Interviewer: The target is the DNA/RNA-binding protein Alba-like domain-containing protein.

Target sequence: MFDAKMIEKTIDYTVEKFLITNEPVMELAMNVLEVLNKIGKITIKGKDESCPATVSVANIITQNVLNGTTKTDKISLSSEISDDGRMISTIEIIITKISN

Starting minibinder: MSEEEKAFDRIEELISKALKKAREKVEKLGDLSPDERQKVFEEEMAKVFRKVRKIQIKDKDAKEKIAELFVEAAAEFQ

This is the structural model for those sequences.
């Protein structure tokens, strides 16, 4: 009988800043949750058209998945120069686990 | 009312309208998956983010408060 090889996604738990991409926000939230559960703190960052998704991920974690066990510590709206030289909006949200 | 206060009120109004529009679209479309529902919200908020960038608020405290308004809208949309 052949055992199916289990393919396990590897999450880089050394990353304190998680870049939000165009993937579905529920998948992004689960990845962020894994880091948050392991490290207790994470910064999520969205650039340009990913800013709304960044807000959604933060809300999914704090309001739906880990309601009452996490909070947003800081929210920063800023700007940076993208690789193509355009000024784009950025948002950074720090999420922490609430200590007992 | 100062120009900064007018800009902040304008942004708050834009977020409120976008939230209302996102809710109306979700009601009309019906039967959306969780990801599809959030996409509607994200599309409406993207319009506001682009307008906020054009206004170019420079004060750090004002920018933080604006960012909080976006997060509050996401919570209300849930």
């Amino acid at each position: 009988m052949f055992d199916a090889k289990m393919i396990e996604k590897t999450i880089d738990y050394t990353v304190e800043k998680f870049l939000i991409t165009n993937e579905p926000v529920m998948e992004l939230a689960m990845n962020v949750l894994e880091v948050l559960n392991k490290i207790g703190k994470i910064t999520i960052k969205g650039k340009d058209e990913s800013c709304p998704a960044t807000v959604s991920v933060a809300n999914i974690i704090t309001q739906n998945v880990l309601n009452g066990t996490t909070k947003t510590d800081k929210i920063s709206l800023s700007s940076e120069i993208s690789d193509d030289g355009r000024m784009i909006s950025t948002i950074e949200i720090i999420i922490t686990k609430i200590s007992n | 009312m100062s120009e900064e206060e007018k800009a902040f009120d304008r942004i708050e109004e834009l977020i409120s309208k976008a939230l209302k529009k996102a809710r109306e679209k979700v009601e009309k479309l019906g039967d959306l998956s969780p990801d599809e529902r959030q996409k509607v919200f994200e599309e409406e908020m993207a319009k506001v983010f682009r307008k906020v960038r054009k206004i170019q608020i420079k004060d750090k405290d004002a920018k933080e408060k604006i960012a909080e308004l976006f997060v509050e809208a996401a919570a209300e949309f849930q």

All structures and outcomes here come from computation, not experiment.

The first edit is A75->K, where the binder's helix 3 grazes target N59 and Q63. What happens?

Designer: Predicted affinity holds steady, so the starting design remains the current lead. The lysine cannot be placed reliably.

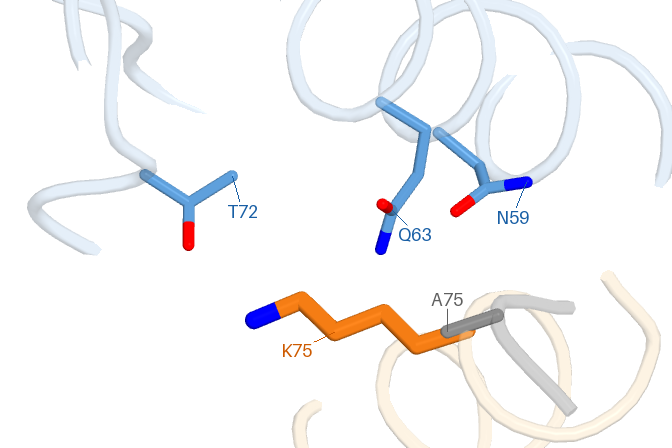
A75->K near target N59, Q63 and T72, with the old side chain gray, the new one orange and target residues blue. The close-ups each come from a single predicted structure, whose polar contacts are dashed; the description keeps to bonds found in a majority of the models.

Interviewer: Helix 2 takes E42->Q and R53->E. E42 rests against target P52 and A53, while R53 forms a salt bridge with target D48 but lies near target R86.

Designer: This ranks better and becomes the current lead. Q42 keeps the same contacts. E53 meets target I88 and S89 and hydrogen bonds to the latter's backbone, though it sits near the negative D48. Relieving repulsion from R86 may help, but neither edit can take sole credit.

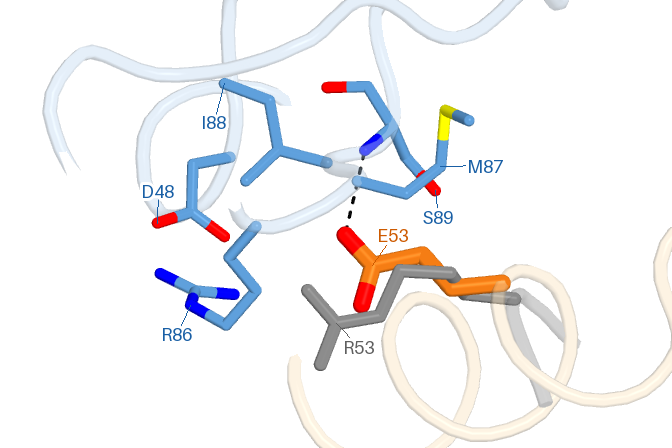
R53->E among target D48, R86, M87, I88 and S89.

Interviewer: What about Q38->Y with V71->S? Q38 touches target V25 and hydrogen bonds to S56, and V71 covers target I75.

Designer: Predicted affinity falls sharply, and both are dropped. Neither new side chain has a dependable position, so crowding by tyrosine and lost hydrophobic contact with serine are only possibilities.

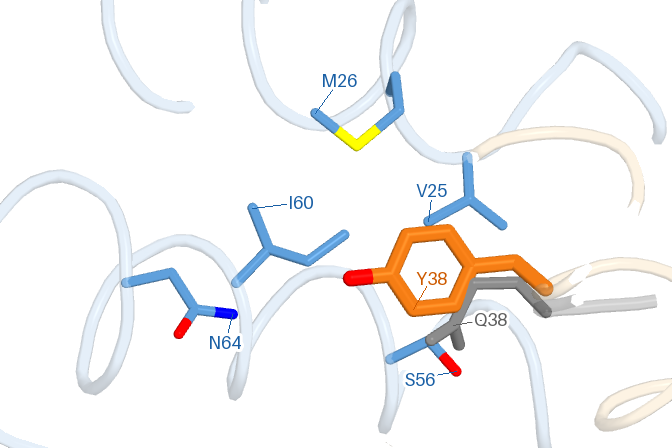
Q38->Y near target V25, M26 and S56.

Interviewer: And A46->L, where helix 2 only brushes target P52?

Designer: It is expected to enhance affinity greatly and is carried forward. Leucine lies against target E49 and P52, probably filling space that alanine leaves empty. Binder R50 also gains a salt bridge to target D48, and binder E53 a hydrogen bond to target S89.

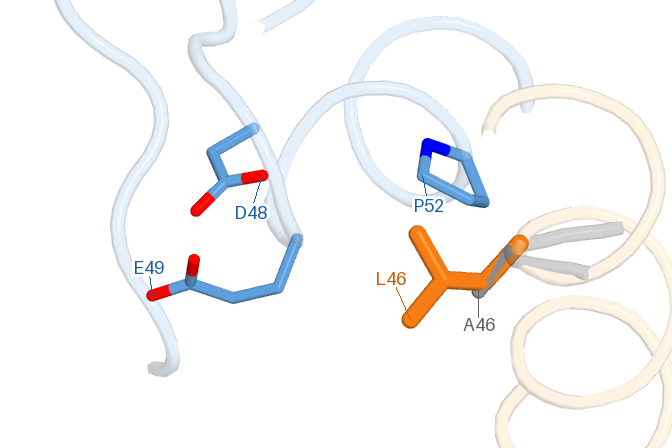
A46->L beside target D48, E49 and P52.

Interviewer: How does A75->K fare on this lead, with the alanine still skimming target N59 and Q63?

Designer: The ranking hardly moves, and alanine stays. Lysine makes only the same marginal contact.

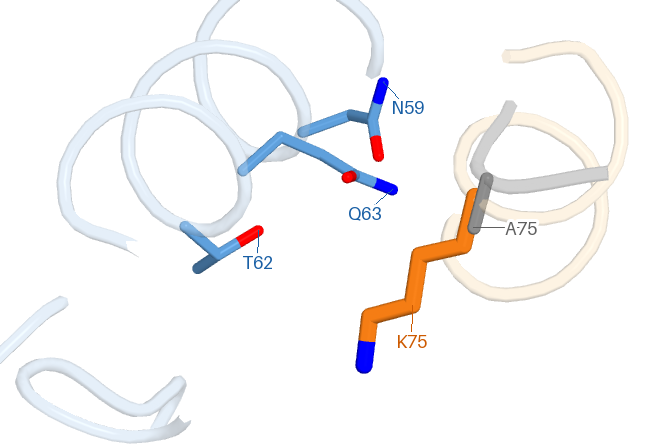
A75->K near target N59, T62 and Q63.

Interviewer: Q38->D changes the residue that meets target V25 and hydrogen bonds to S56. What follows?

Designer: Predicted affinity rises, making this the current lead. Aspartate keeps both interactions, so its own contacts don't explain the gain. Elsewhere, binder E53 trades its bond to the backbone of target S89 for one to S79 and no longer sits close to D48, which may ease repulsion.

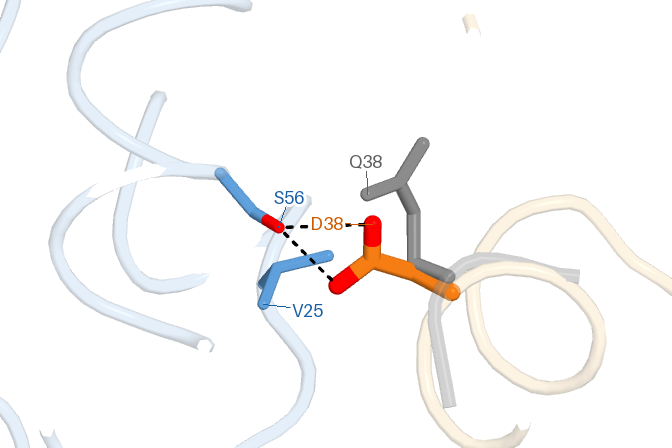
Q38->D beside target V25 and S56.

Interviewer: Next come K39->R and Q42->E. K39 hydrogen bonds to target N22, and Q42 sits against target P52 and A53.

Designer: The pair is predicted to be tolerated but isn't adopted. R39 adds a bond to the N22 backbone, E42 keeps its neighbors, and the backbone of binder F49 bonds to target S89. However, binder D35 loses its hydrogen bonds to the backbone of target V25 and M26, so gains and losses may cancel.

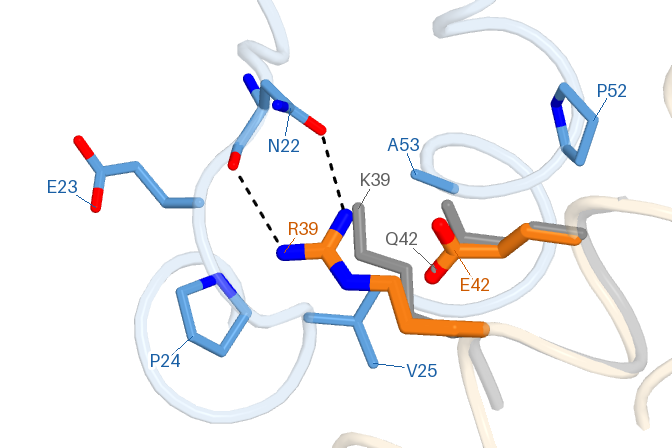
K39->R and Q42->E with target N22, P52 and A53.

Interviewer: What of Q42->M, beside target P52 and A53, together with F70->M, where the ring scarcely reaches target V55?

Designer: That design ranks far lower and is discarded. M42 adds contact with target V25, while M70 remains peripheral. Binder D35 again loses its bonds to the target backbone, but that also happens without a penalty in the previous design, so the size of the drop is unexplained.

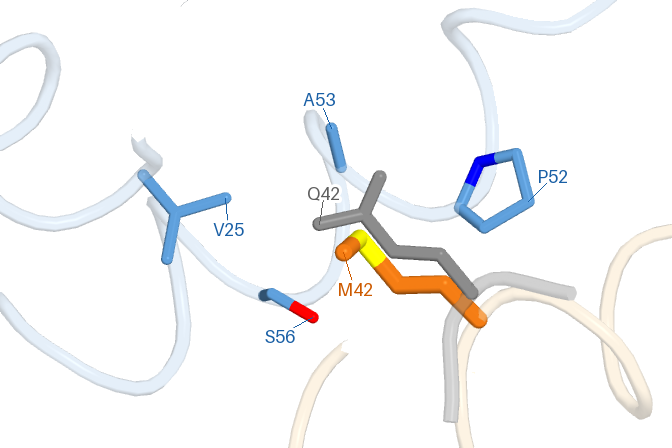
Q42->M among target V25, P52, A53 and S56.

Interviewer: Suppose Q42->E, at that same patch, comes with Q78->N, where the binder's terminal residue leans on target N59?

Designer: This is expected to reduce affinity, so the current lead stands. E42 retains its contacts, N78 hardly reaches N59, and binder D35 loses its hold on target V25 and M26. Either edit could be responsible.

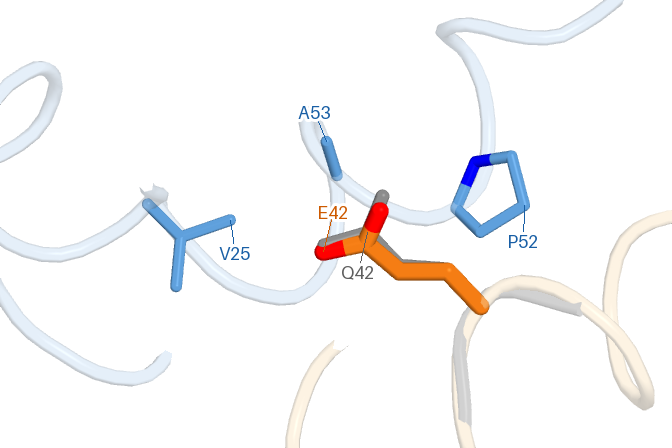
Q42->E beside target V25, P52 and A53.

Interviewer: And K63->V in helix 3, where lysine lies against target L77?

Designer: It ranks worse, and lysine stays. Valine still touches L77, but binder I66 no longer does, and binder E53 loses its bond to target S79 and again approaches D48. A short, branched side chain may alter how the binder seats.

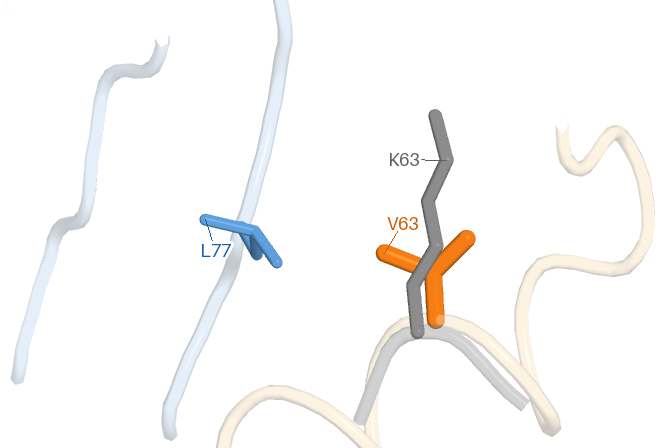
K63->V beside target L77.

Interviewer: What does A74->T do? The alanine contacts target V55 and N59.

Designer: Predicted affinity is essentially unchanged, and the edit is left out. Threonine meets target V55 and S56. New backbone hydrogen bonds from binder F49 and V71 may offset those that binder D35 loses.

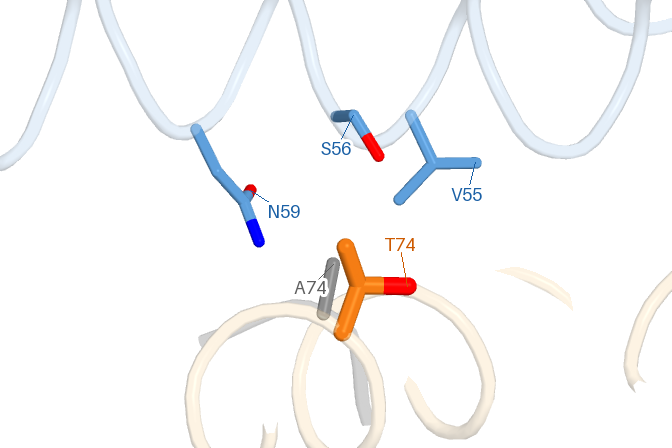
A74->T among target V55, S56 and N59.

Interviewer: How about P34->M, at a proline with only glancing contact to target M26?

Designer: It ranks level with the current lead, which stays. Methionine settles against M26, but extra contact at this edge apparently adds little.

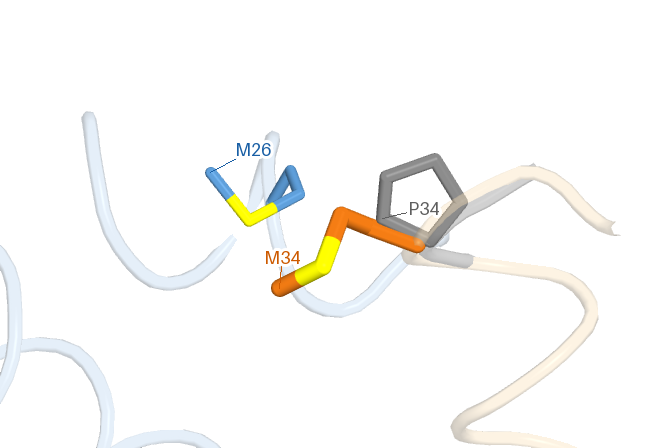
P34->M beside target M26.

Interviewer: And A75->S, on the fringe of target N59 and Q63?

Designer: It is predicted to be neutral and isn't kept. Serine engages them no more than alanine does.

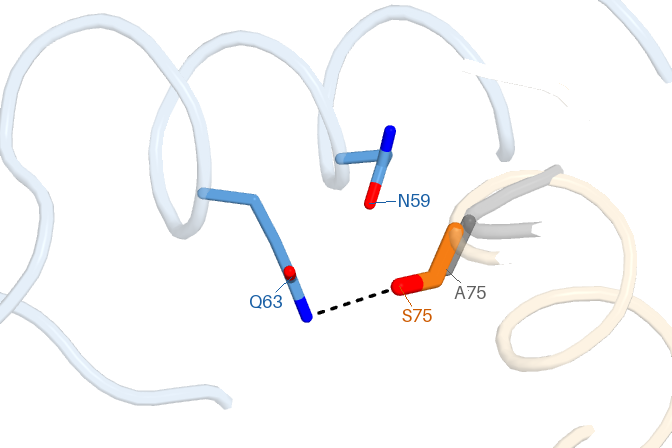
A75->S near target N59 and Q63.

Interviewer: Now A75->H, at that same fringe, is paired with M45->R, where methionine presses against target P52.

Designer: The pair is predicted to be severely damaging and is rejected. The placement of both residues is uncertain. Putting a charge into the hydrophobic contact around P52 is a plausible cause, since position 75 accepts lysine and serine, but histidine cannot be cleared.

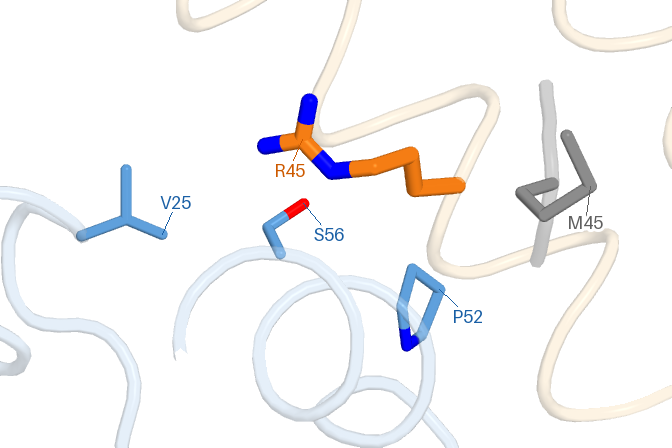
M45->R, laid onto the earlier design's pose, near target V25, P52 and S56.

Interviewer: What about D35->S? The aspartate touches target P24 and M26 and hydrogen bonds to the backbone of V25 and M26.

Designer: The ranking is similar, and aspartate stays. Serine preserves the P24 contact and the M26 bond, suggesting that a small polar group suffices.

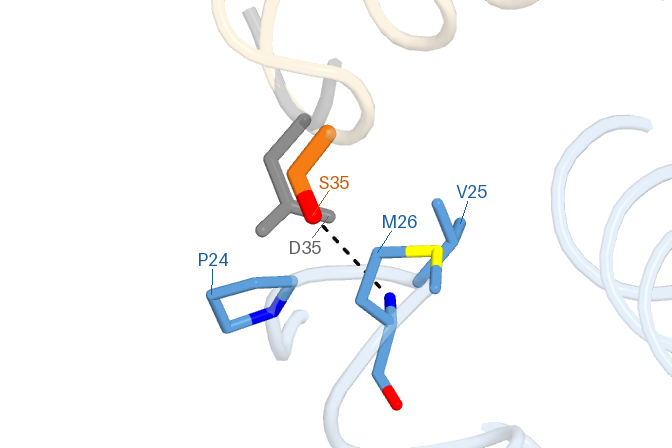
D35->S beside target P24, V25 and M26.

Interviewer: And Q78->N alone, shortening the residue against target N59?

Designer: Predicted affinity stays about the same, as does the choice of lead. Asparagine largely gives up that contact. The earlier paired loss therefore probably comes from Q42->E or from the combination.

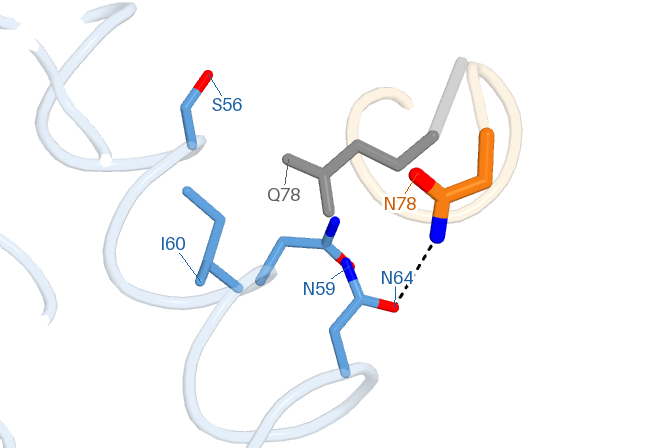
Q78->N near target S56, N59, I60 and N64.

Interviewer: What happens with F49->M and Q78->L? F49 nestles among target C51, P52, L77 and I91, and Q78 meets target N59.

Designer: They are predicted to be tolerated, without displacing the current lead. M49 loses L77 but keeps the rest, while L78 reaches target N59, I60 and N64. Methionine may be an adequate substitute, or leucine may compensate for it.

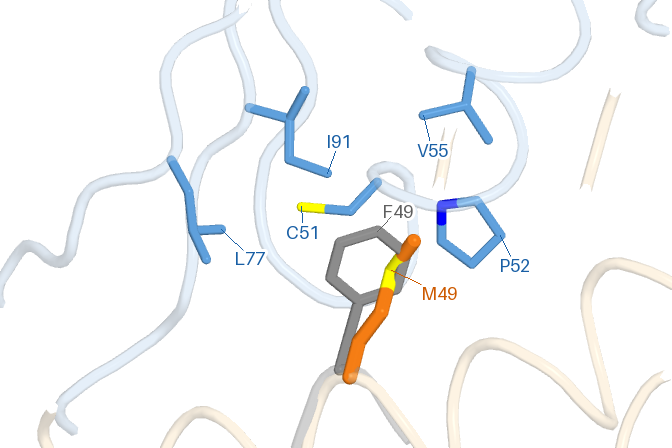
F49->M among target C51, P52, V55, L77 and I91.

Interviewer: Which design ranks highest overall?

Designer: The one carrying Q38->D, E42->Q, A46->L and R53->E. It ranks far above the start, and its interface is modelled with confidence.

Its sequence: MSEEEKAFDRIEELISKALKKAREKVEKLGDLSPDERDKVFQEEMLKVFRKVEKIQIKDKDAKEKIAELFVEAAAEFQ

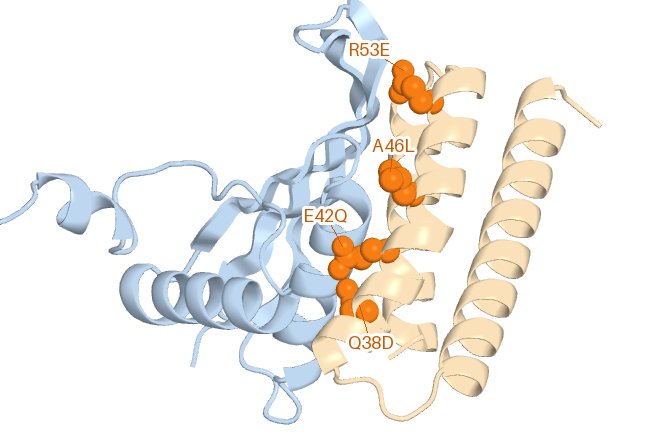
The whole complex, with the target pale blue, the binder pale orange and the changed side chains as orange spheres.

Interviewer: What does this target want from a binder?

Designer: The predictions favor hydrophobic side chains around target P52, supplied by binder M45, L46 and F49, with leucine at 46 the clearest single gain. On helix 3, they favor keeping K63 and I66 against target L77, and probably a nonpolar residue at 71 against target V55 and I75.

Around that core, they favor polar binder residues: aspartate at 38 facing target S56, aspartate or serine at 35 facing the backbone of target M26, and R50 paired with target D48. Glutamine at 42 and glutamate at 53 are favored as a pair.

The edits tried at binder positions 34, 74, 75 and 78 offer no clear predicted gain. The predictions argue against valine at 63 and against Q42->E with Q78->N, and most strongly against three pairs: Q38->Y with V71->S, Q42->M with F70->M, and M45->R with A75->H.